# Mutations in a nanobody designed against the repressor YtrA

The target is the HTH-type transcriptional repressor YtrA from Bacillota.

Target sequence: MLDFSELSLNTSEPVYAQINEFIKRQIFLGKVKKGEPLPSRREMATLLKINPNTAQRAFRALEDAGLVLTPKNTVSILYFDEELLLDIQREMTADIVAEFVKKLKENKLSLDEVMGLLQQEWEKGAKE

Starting nanobody, numbered sequentially along the chain: QVQLQESGGGLVQAGGSLRLSCAASGSISENNVTTWYRQAPGKQREWVATMTNDDLKIYASSVEGRFTLSRDNAKNTVYLQMNSLKPEDTAVYYCNLIQGDVEYWGQGTQVTVSS

Modelled complex:
């Protein structure tokens, strides 16, 4: 189930984009499924301490991204096709790689050293 | 104010069927979303199925093809027909209704599927 208490909004990125990324991450982690309802716009605004217009903007962005379906005069429901799900998985996997690279650089590893280590680990798995 | 009453739970053999009802009373809007959840002992609540006010019906993959949503608008009741029941379907089933900004929960009904 969606739990916006896990989302801490920053001031450097648009609010609607942060909400969009949070929902994609919840889908990727399997914490929410297609068919689950979202909080209302008013409830989201209260939970995240944002104004109603910002919440409305966030819901429009979710609809435009194909992540939700909003039945007439009611709450939005998570509703996305398989192609979008695959795109989310690809995007979130790329984020994992980016974090991996960041940590390697913090440990002063060069690209050549990292590529060598990756090759060794990858070939272990390929023989199995 | 809305009140939800689930019914139709019970003990059934594997392969059997049950029909759950979620009867809503009070100030019911035509524009609502009804959702079924279930919770087995020691596990987190799991989404089962959602019915929108325009009759879109969406099911969790674990129950698709076995469970069917329907409703009777005159009685403000949503039904969950559960066929080909398995022991892993054993749980307390909760009805959830959202209309406007408000979410309502029923008390739950126990479903037990014996092997």
């Amino acid at each position: 189930m969606l739990d916006f208490s896990e989302l801490s909004l920053n001031t450097s990125e648009p609010v609607y984009a942060q909400i969009n990324e949070f929902i994609k991450r919840q889908i990727f982690l399997g914490k929410v499924k297609k068919g689950e309802p979202l909080p209302s716009r008013r409830e989201m605004a209260t939970l995240l301490k944002i104004n109603p217009n910002t919440a409305q903007r966030a819901f429009r962005a979710l609809e435009d991204a194909g992540l939700v379906l909003t039945p007439k005069n009611t709450v939005s429901i998570l509703y996305f096709d398989e192609e979008l799900l695959l795109d989310i998985q690809r995007e979130m996997t790329a984020d994992i790689v980016a974090e991996f690279v960041k940590k390697l650089k913090e440990n002063k590893l060069s690209l050549d050293e990292v590529m060598g280590l990756l090759q060794q680990e990858w070939e272990k798995g390929a023989k199995e | 104010q809305v009140q939800l009453q689930e019914s139709g739970g019970g003990l059934v053999q594997a392969g059997g069927s049950l029909r759950l009802s979620c009867a809503a009373s009070g100030s019911i809007s035509e524009n609502n979303v009804t959702t079924w959840y279930r919770q087995a002992p020691g596990k987190q609540r799991e989404w089962v199925a959602t019915m929108t006010n325009d009759d879109l019906k969406i099911y969790a993959s674990s129950v698709e093809g076995r469970f069917t949503l329907s409703r009777d608008n005159a009685k403000n009741t949503v039904y969950l027909q559960m066929n080909s029941l398995k022991p892993e379907d054993t749980a307390v089933y909760y009805c959830n209704l959202i209309q406007g900004d408000v979410e309502y929960w029923g008390q739950g009904t126990q479903v037990t599927v014996s092997s």

All structures and effects on binding described here come from computation, and none has been measured experimentally.

## Step 1: Ile98Phe

The first mutation replaces Ile98 in the nanobody's CDR3 with phenylalanine. What the isoleucine touches is unknown, because the starting design cannot be placed reliably on YtrA. Predicted binding is greatly improved, and the mutation is carried forward. Phe98 rests against the target's Pro37 and Val75, while its backbone forms a hydrogen bond with target Thr74. The ring may help settle the nanobody on these nonpolar loop residues, although there is no starting pose for comparison.

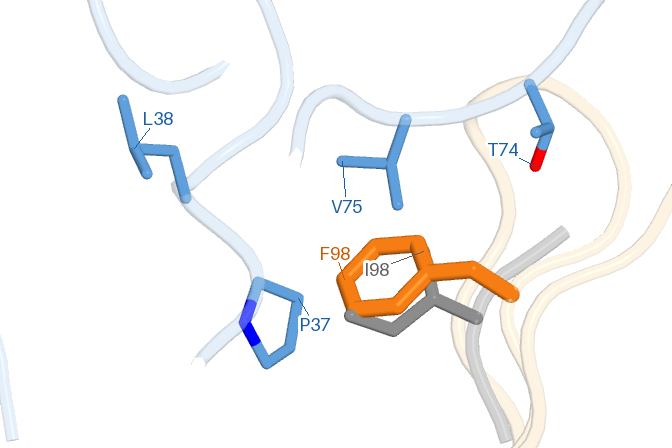
Ile98Phe near target Pro37, Leu38, Thr74 and Val75, with the old side chain in gray, the new one in orange and target residues in blue. Each close-up shows one of several predicted models, with close polar atoms joined by dashes; the text follows the consensus of the predictions, so the two can differ.

## Step 2: Ile58Phe

In CDR2, Ile58 lies against the target's Lys34, Gly35 and Tyr79. Exchanging it for phenylalanine improves predicted binding, making this the best design so far. Phe58 keeps those partners and adds target Ile77, which suggests that the broader ring covers the patch more fully. Elsewhere, binder Phe98 trades target Pro37 for packing against Ser40 and Thr74, and binder Asn31 and Leu56 lose their packing against target Asn73 and Tyr79, respectively.

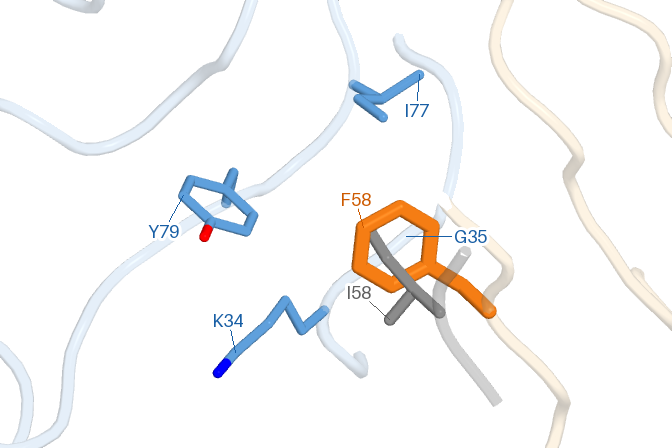
Ile58Phe beside target Lys34, Gly35, Ile77 and Tyr79.

## Step 3: Val33Gln + Asp101Tyr

Glutamine replaces CDR1 Val33, which contacts the target's Pro71, Thr74 and Val75, and tyrosine replaces CDR3 Asp101, which only grazes target Arg41, Arg42 and Asn73. Together they greatly reduce predicted binding and are discarded. Gln33 touches Thr74 and hydrogen-bonds to it but gives up Pro71 and Val75. Tyr101 finds no lasting partner, and binder Asn31 parts from target Lys72. Lost nonpolar packing is a plausible cause, though either mutation could be responsible.

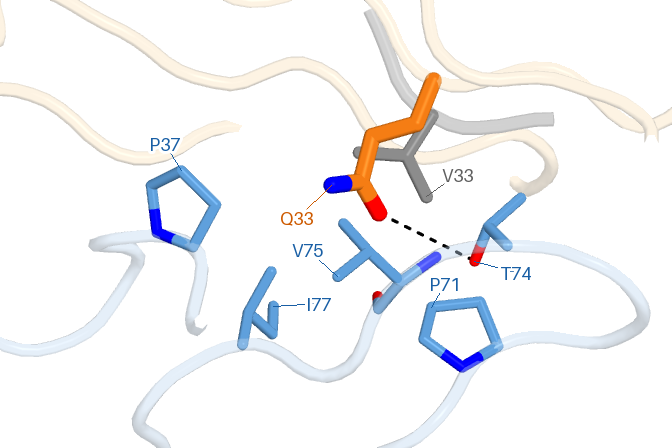
Val33Gln with target Pro37, Pro71, Thr74, Val75 and Ile77.

## Step 4: Glu103His

Glu103 in CDR3 sits close to another negative charge, Glu43 on a target helix. With histidine in its place, predicted binding is reduced, so the glutamate stays. His103 makes only marginal contact with Glu43. Binder Val33 also loses target Pro71, and the backbone hydrogen bond between binder Gly100 and target Asn73 disappears. These losses may outweigh any relief of charge repulsion.

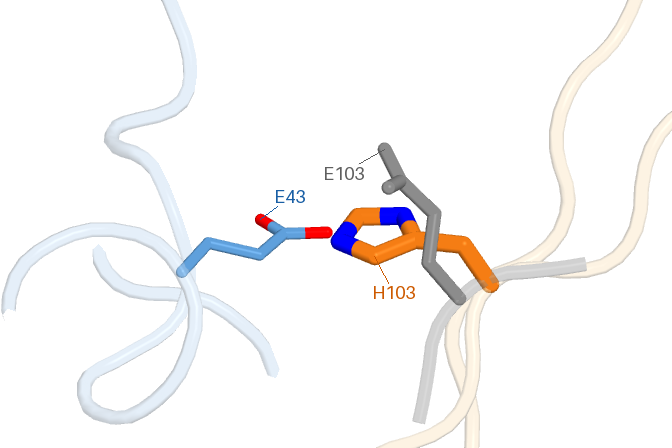
Glu103His and target Glu43.

## Step 5: Phe58Tyr + Tyr59Asn

This step adds a hydroxyl to Phe58 and shortens its CDR2 neighbor Tyr59 to asparagine. Phe58 covers the target's Lys34, Gly35, Ile77 and Tyr79, and the backbone of Tyr59 hydrogen-bonds to target Lys33. The result is reduced predicted binding, and neither mutation is kept. Asn59 preserves the backbone bond, whereas Tyr58 no longer meets Tyr79. The hydroxyl may fit this patch poorly, but removing the ring at position 59 could also matter.

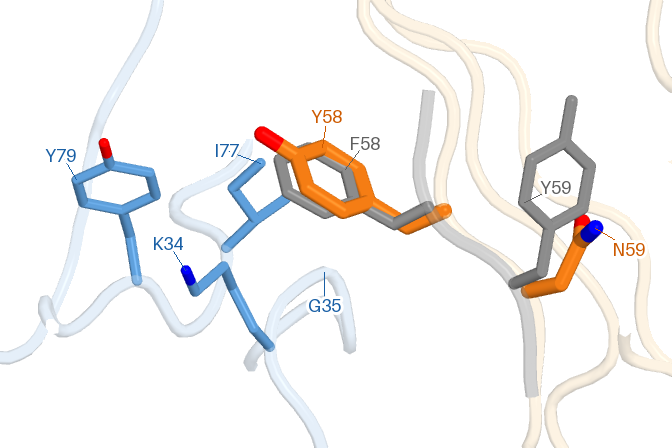
Phe58Tyr + Tyr59Asn with target Lys34, Gly35, Ile77 and Tyr79.

## Step 6: Thr35Trp + Tyr59Trp

Tryptophan replaces both CDR1 Thr35, which touches target Pro37, and CDR2 Tyr59, whose backbone bonds to target Lys33. Predicted binding is sharply reduced, and the pair is dropped. Trp35 reaches the target's Val75 and Ile77 as well as Pro37, binder Tyr37 also meets Pro37, and Trp59 retains the backbone bond. However, binder Val33 separates from target Pro71, and binder Gly100 loses its bond to target Asn73. One or both bulky rings may gain local contact at the expense of the overall fit.

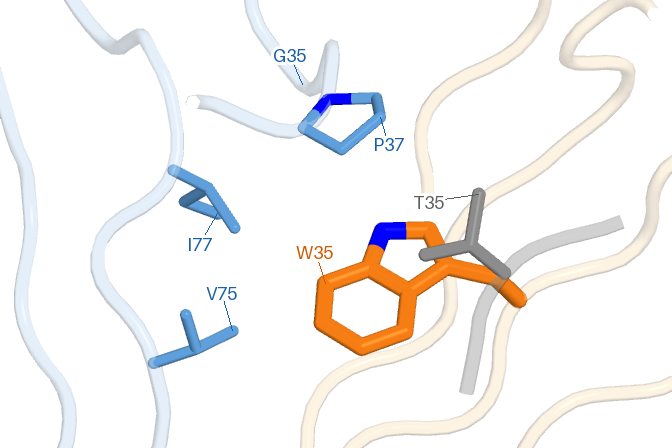
Thr35Trp near target Gly35, Pro37, Val75 and Ile77.

## Step 7: Val33Arg + Leu56Phe

CDR1 Val33, set against the target's Pro71, Thr74 and Val75, becomes arginine, while CDR2 Leu56, which brushes target Leu69, becomes phenylalanine. A large reduction in predicted binding follows, and both are set aside. Arg33 lies along target Pro37 and Val75 and hydrogen-bonds to the backbone of Leu38 and Ser76. Phe56 settles against Leu69, and binder Trp47 meets target Lys33. Meanwhile, binder Phe98 stops packing against Thr74, and the bond from binder Gly100 to target Asn73 breaks. The new interactions apparently fail to repay a looser hold on the target's Pro71–Thr74 stretch.

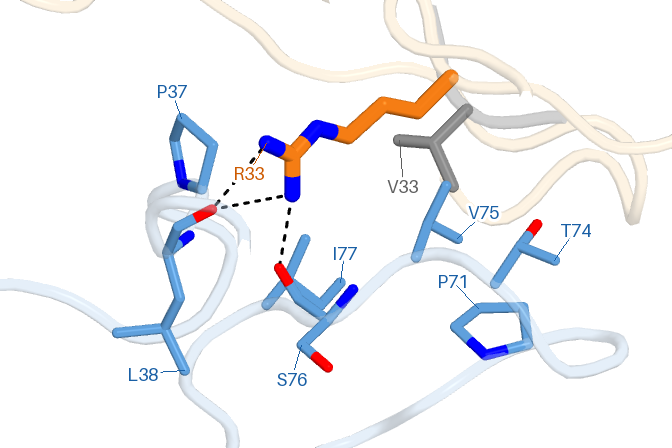
Val33Arg among target Pro37, Leu38, Pro71, Thr74, Val75, Ser76 and Ile77.

## Step 8: Asp55Gly

Asp55 in CDR2 has no consistent contact with YtrA. Mutating it to glycine leaves predicted binding essentially unchanged, and the aspartate is retained. Gly55 does not engage the target either, so this side chain seems to contribute little.

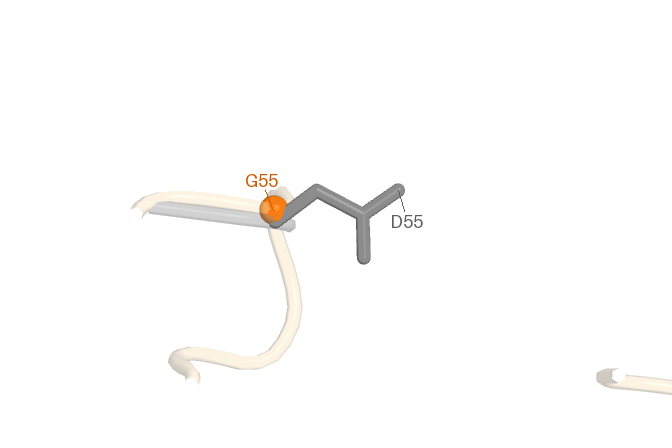
Asp55Gly, with no target residue near enough to draw.

## Step 9: Ile28Val + Asn53Pro

Valine replaces CDR1 Ile28, which has no regular target partner, and proline replaces CDR2 Asn53, which just reaches target Pro71. Predicted binding is improved, and both mutations join Phe58 and Phe98 in the best design so far. Pro53 nestles against the target's Pro71 and Lys72, Val28 stays out of contact, and binder Phe98 loses its packing with target Thr74. Proline may offer a compact nonpolar surface while stiffening CDR2, although an indirect contribution from Val28 cannot be excluded.

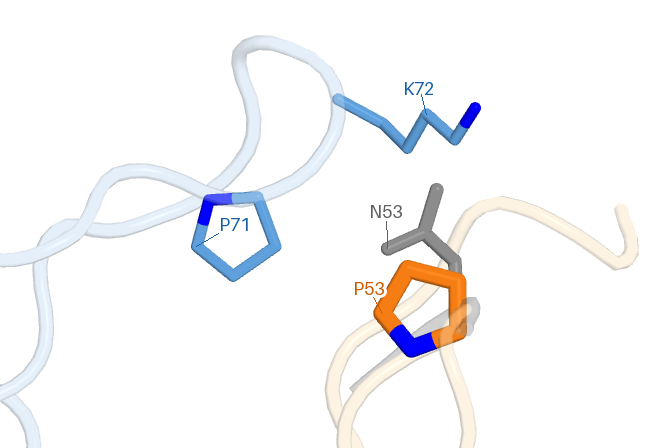
Asn53Pro beside target Pro71 and Lys72.

## Step 10: Val102Thr

CDR3 Val102, which makes no sustained target contact, becomes the similarly shaped but polar threonine. Predicted binding is about the same, and the mutation is not adopted. Thr102 also lacks a partner, which probably explains why its hydroxyl matters little.

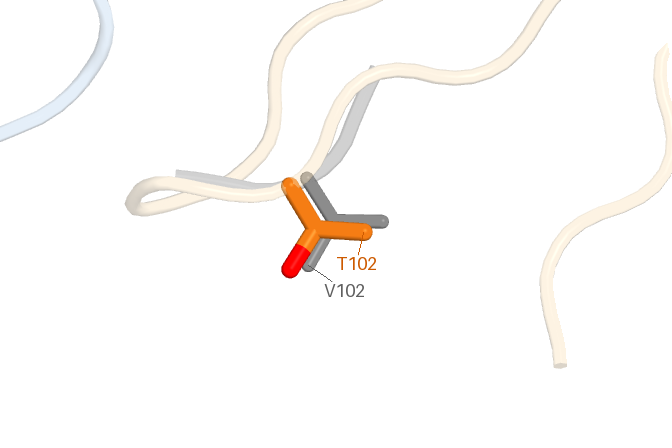
Val102Thr, with no target residue within drawing range.

## Step 11: Thr52Ser

Thr52 in CDR2 leans on target Pro71, and mutation to serine removes its methyl group. There is no appreciable change in predicted binding, so threonine remains. Ser52 only skims Pro71, suggesting that close packing at this position is dispensable.

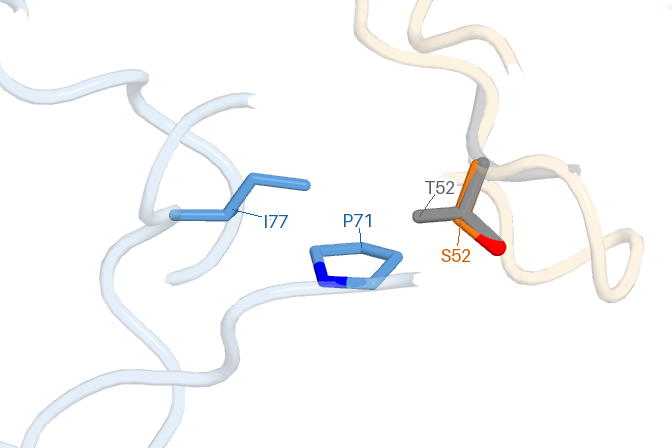
Thr52Ser with target Pro71 and Ile77.

## Step 12: Pro53Asn + Phe58Ile

Two CDR2 positions return to their starting residues. Beforehand, Pro53 contacts the target's Pro71 and Lys72, and Phe58 its Lys34, Gly35, Ile77 and Tyr79. The reversal strongly reduces predicted binding and is rejected. Asn53 hydrogen-bonds to the Lys72 backbone in place of the proline's packing, and Ile58 misses Ile77. Binder Asn31, Trp47 and Leu56 gain target Asn73, Lys34 and Tyr79, respectively, while binder Thr35 loses target Pro37. The result supports the value of nonpolar packing by Pro53 and Phe58 together, without separating their shares.

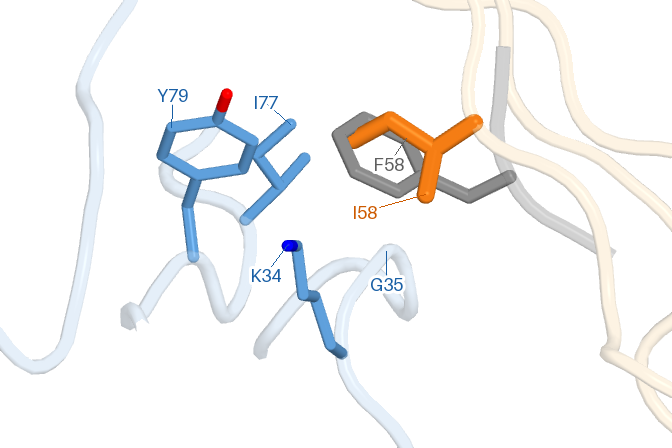
Phe58Ile with target Lys34, Gly35, Ile77 and Tyr79.

## Step 13: Phe98Leu

In the best design so far, CDR3 Phe98 rests on target Val75. When leucine takes its place, predicted binding is greatly reduced, and phenylalanine is kept. Leu98 still touches Val75, and the only contact lost is between binder Val33 and target Pro71. The nanobody may sit slightly differently, but the contacts do not explain so large an effect.

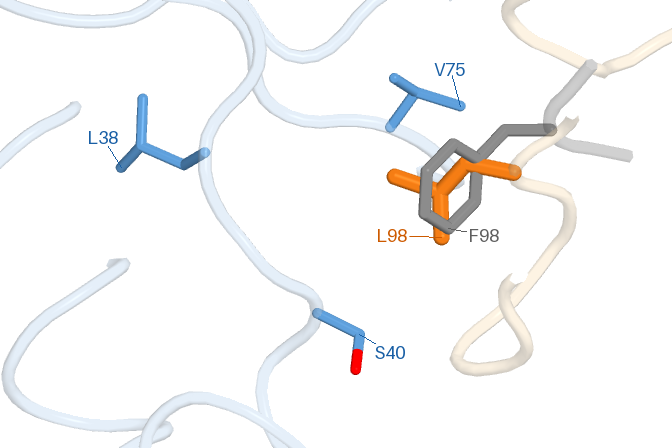
Phe98Leu near target Leu38, Ser40 and Val75.

## Step 14: Glu30Ile

Isoleucine replaces Glu30, a CDR1 residue without a stable partner on YtrA. Predicted binding is effectively unchanged, and the mutation is left out. Ile30 is likewise unengaged. The backbone of binder Asn31 gains a hydrogen bond to target Lys72, and binder Thr50 meets target Ile77, but these additions appear to bring little net benefit.

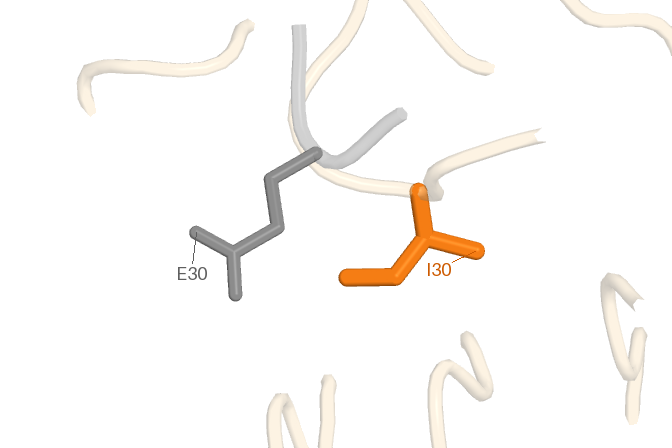
Glu30Ile, with no target residue close enough to show.

## Step 15: Val33Thr

CDR1 Val33, now in contact with the target's Pro71 and Val75, is mutated to threonine. Predicted binding holds roughly level, so valine stays. Thr33 keeps Val75 and exchanges Pro71 for target Thr74, with which it forms side-chain and backbone hydrogen bonds. Unlike glutamine or arginine, threonine retains valine's small branched shape, which may let it add polar interactions without disturbing the fit.

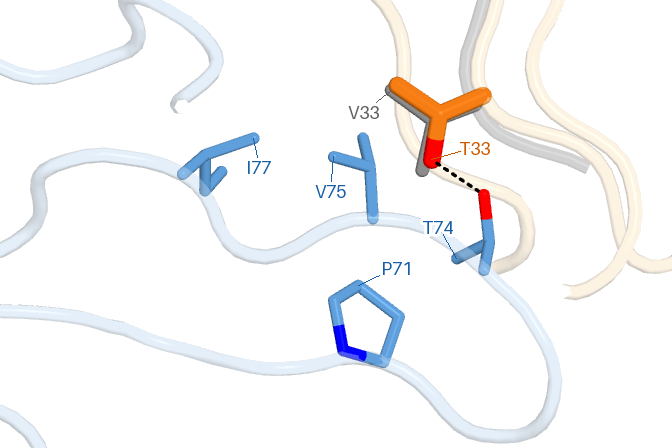
Val33Thr with target Pro71, Thr74, Val75 and Ile77.

## Step 16: Phe98Asn

The CDR3 ring of Phe98, lying on target Val75, gives way to the smaller, polar asparagine. This leaves predicted binding about unchanged, and Phe98 is retained. Asn98 also contacts Val75, so an aromatic ring appears not to be essential. Phenylalanine and asparagine both end in flat groups, unlike leucine and isoleucine, but the contacts do not establish whether shape is the reason.

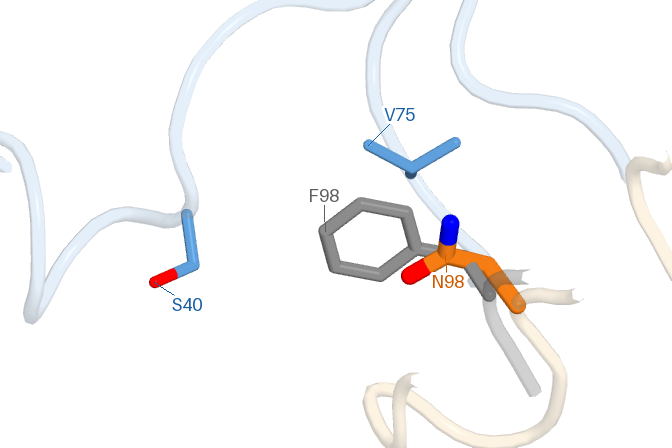
Phe98Asn beside target Ser40 and Val75.

## Step 17: Glu30Ile + Asp55Gly

This step combines isoleucine at CDR1 Glu30 with glycine at CDR2 Asp55, removing two acidic side chains that have no persistent target contact. Predicted binding is much as before, and the pair is not taken up. Neither new residue engages YtrA, although the backbone of binder Asn31 again bonds to target Lys72. The mutations seem as neutral together as they are apart.

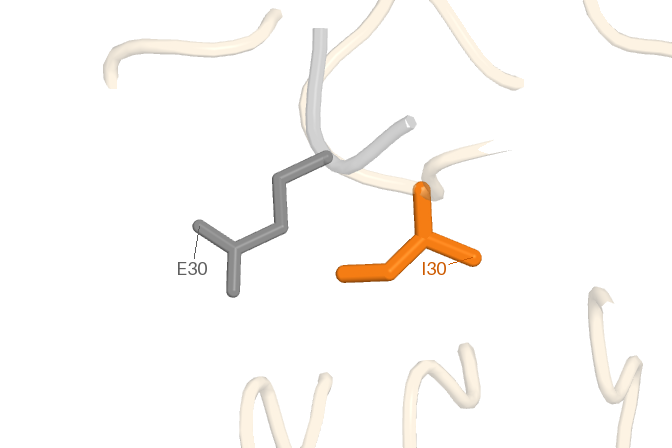
Glu30Ile, with no target residue near enough to appear.

## The final design

The best design overall is Ile28Val + Asn53Pro + Ile58Phe + Ile98Phe, reached in step 9. Its predicted binding is greatly improved over the start, and its interface is modelled with moderate confidence.

Final sequence: QVQLQESGGGLVQAGGSLRLSCAASGSVSENNVTTWYRQAPGKQREWVATMTPDDLKFYASSVEGRFTLSRDNAKNTVYLQMNSLKPEDTAVYYCNLFQGDVEYWGQGTQVTVSS

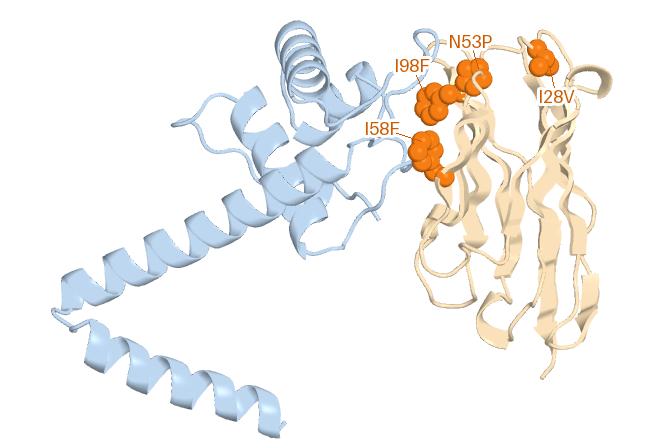
The whole final complex, with YtrA in pale blue, the nanobody in pale orange and the side chains that differ from the start as orange spheres.

## What YtrA wants from a binder

The predictions favor close, largely nonpolar packing against two target loop regions, Lys33–Pro37 and Pro71–Tyr79. The clearest support is for phenylalanine at binder position 58, spanning target Lys34, Gly35, Ile77 and Tyr79, and at position 98, over target Val75, where asparagine does about as well. Binder position 33 suits a small branched residue, valine or threonine. Proline at 53 fits against target Pro71 and Lys72, although its support comes only from paired mutations. Around this core, binder Thr35 contacts target Pro37, binder Trp47 covers target Gly35 and Glu36, and binder Thr50 and Ser61 hydrogen-bond to the target's Gly35 backbone and Lys33, respectively.

The predictions disfavor leucine or isoleucine at binder position 98, isoleucine at 58, and histidine at 103, even though it removes a like-charge pairing. Long side chains at 33, tryptophan at 35 and tyrosine at 58 are also suspect, though each is tested only alongside another mutation. The substitutions tried at 30, 52, 55 and 102 make little difference. Overall, extra contacts do not reliably improve predicted binding, particularly when they come at the cost of the existing fit around the target's Pro71–Val75 loop.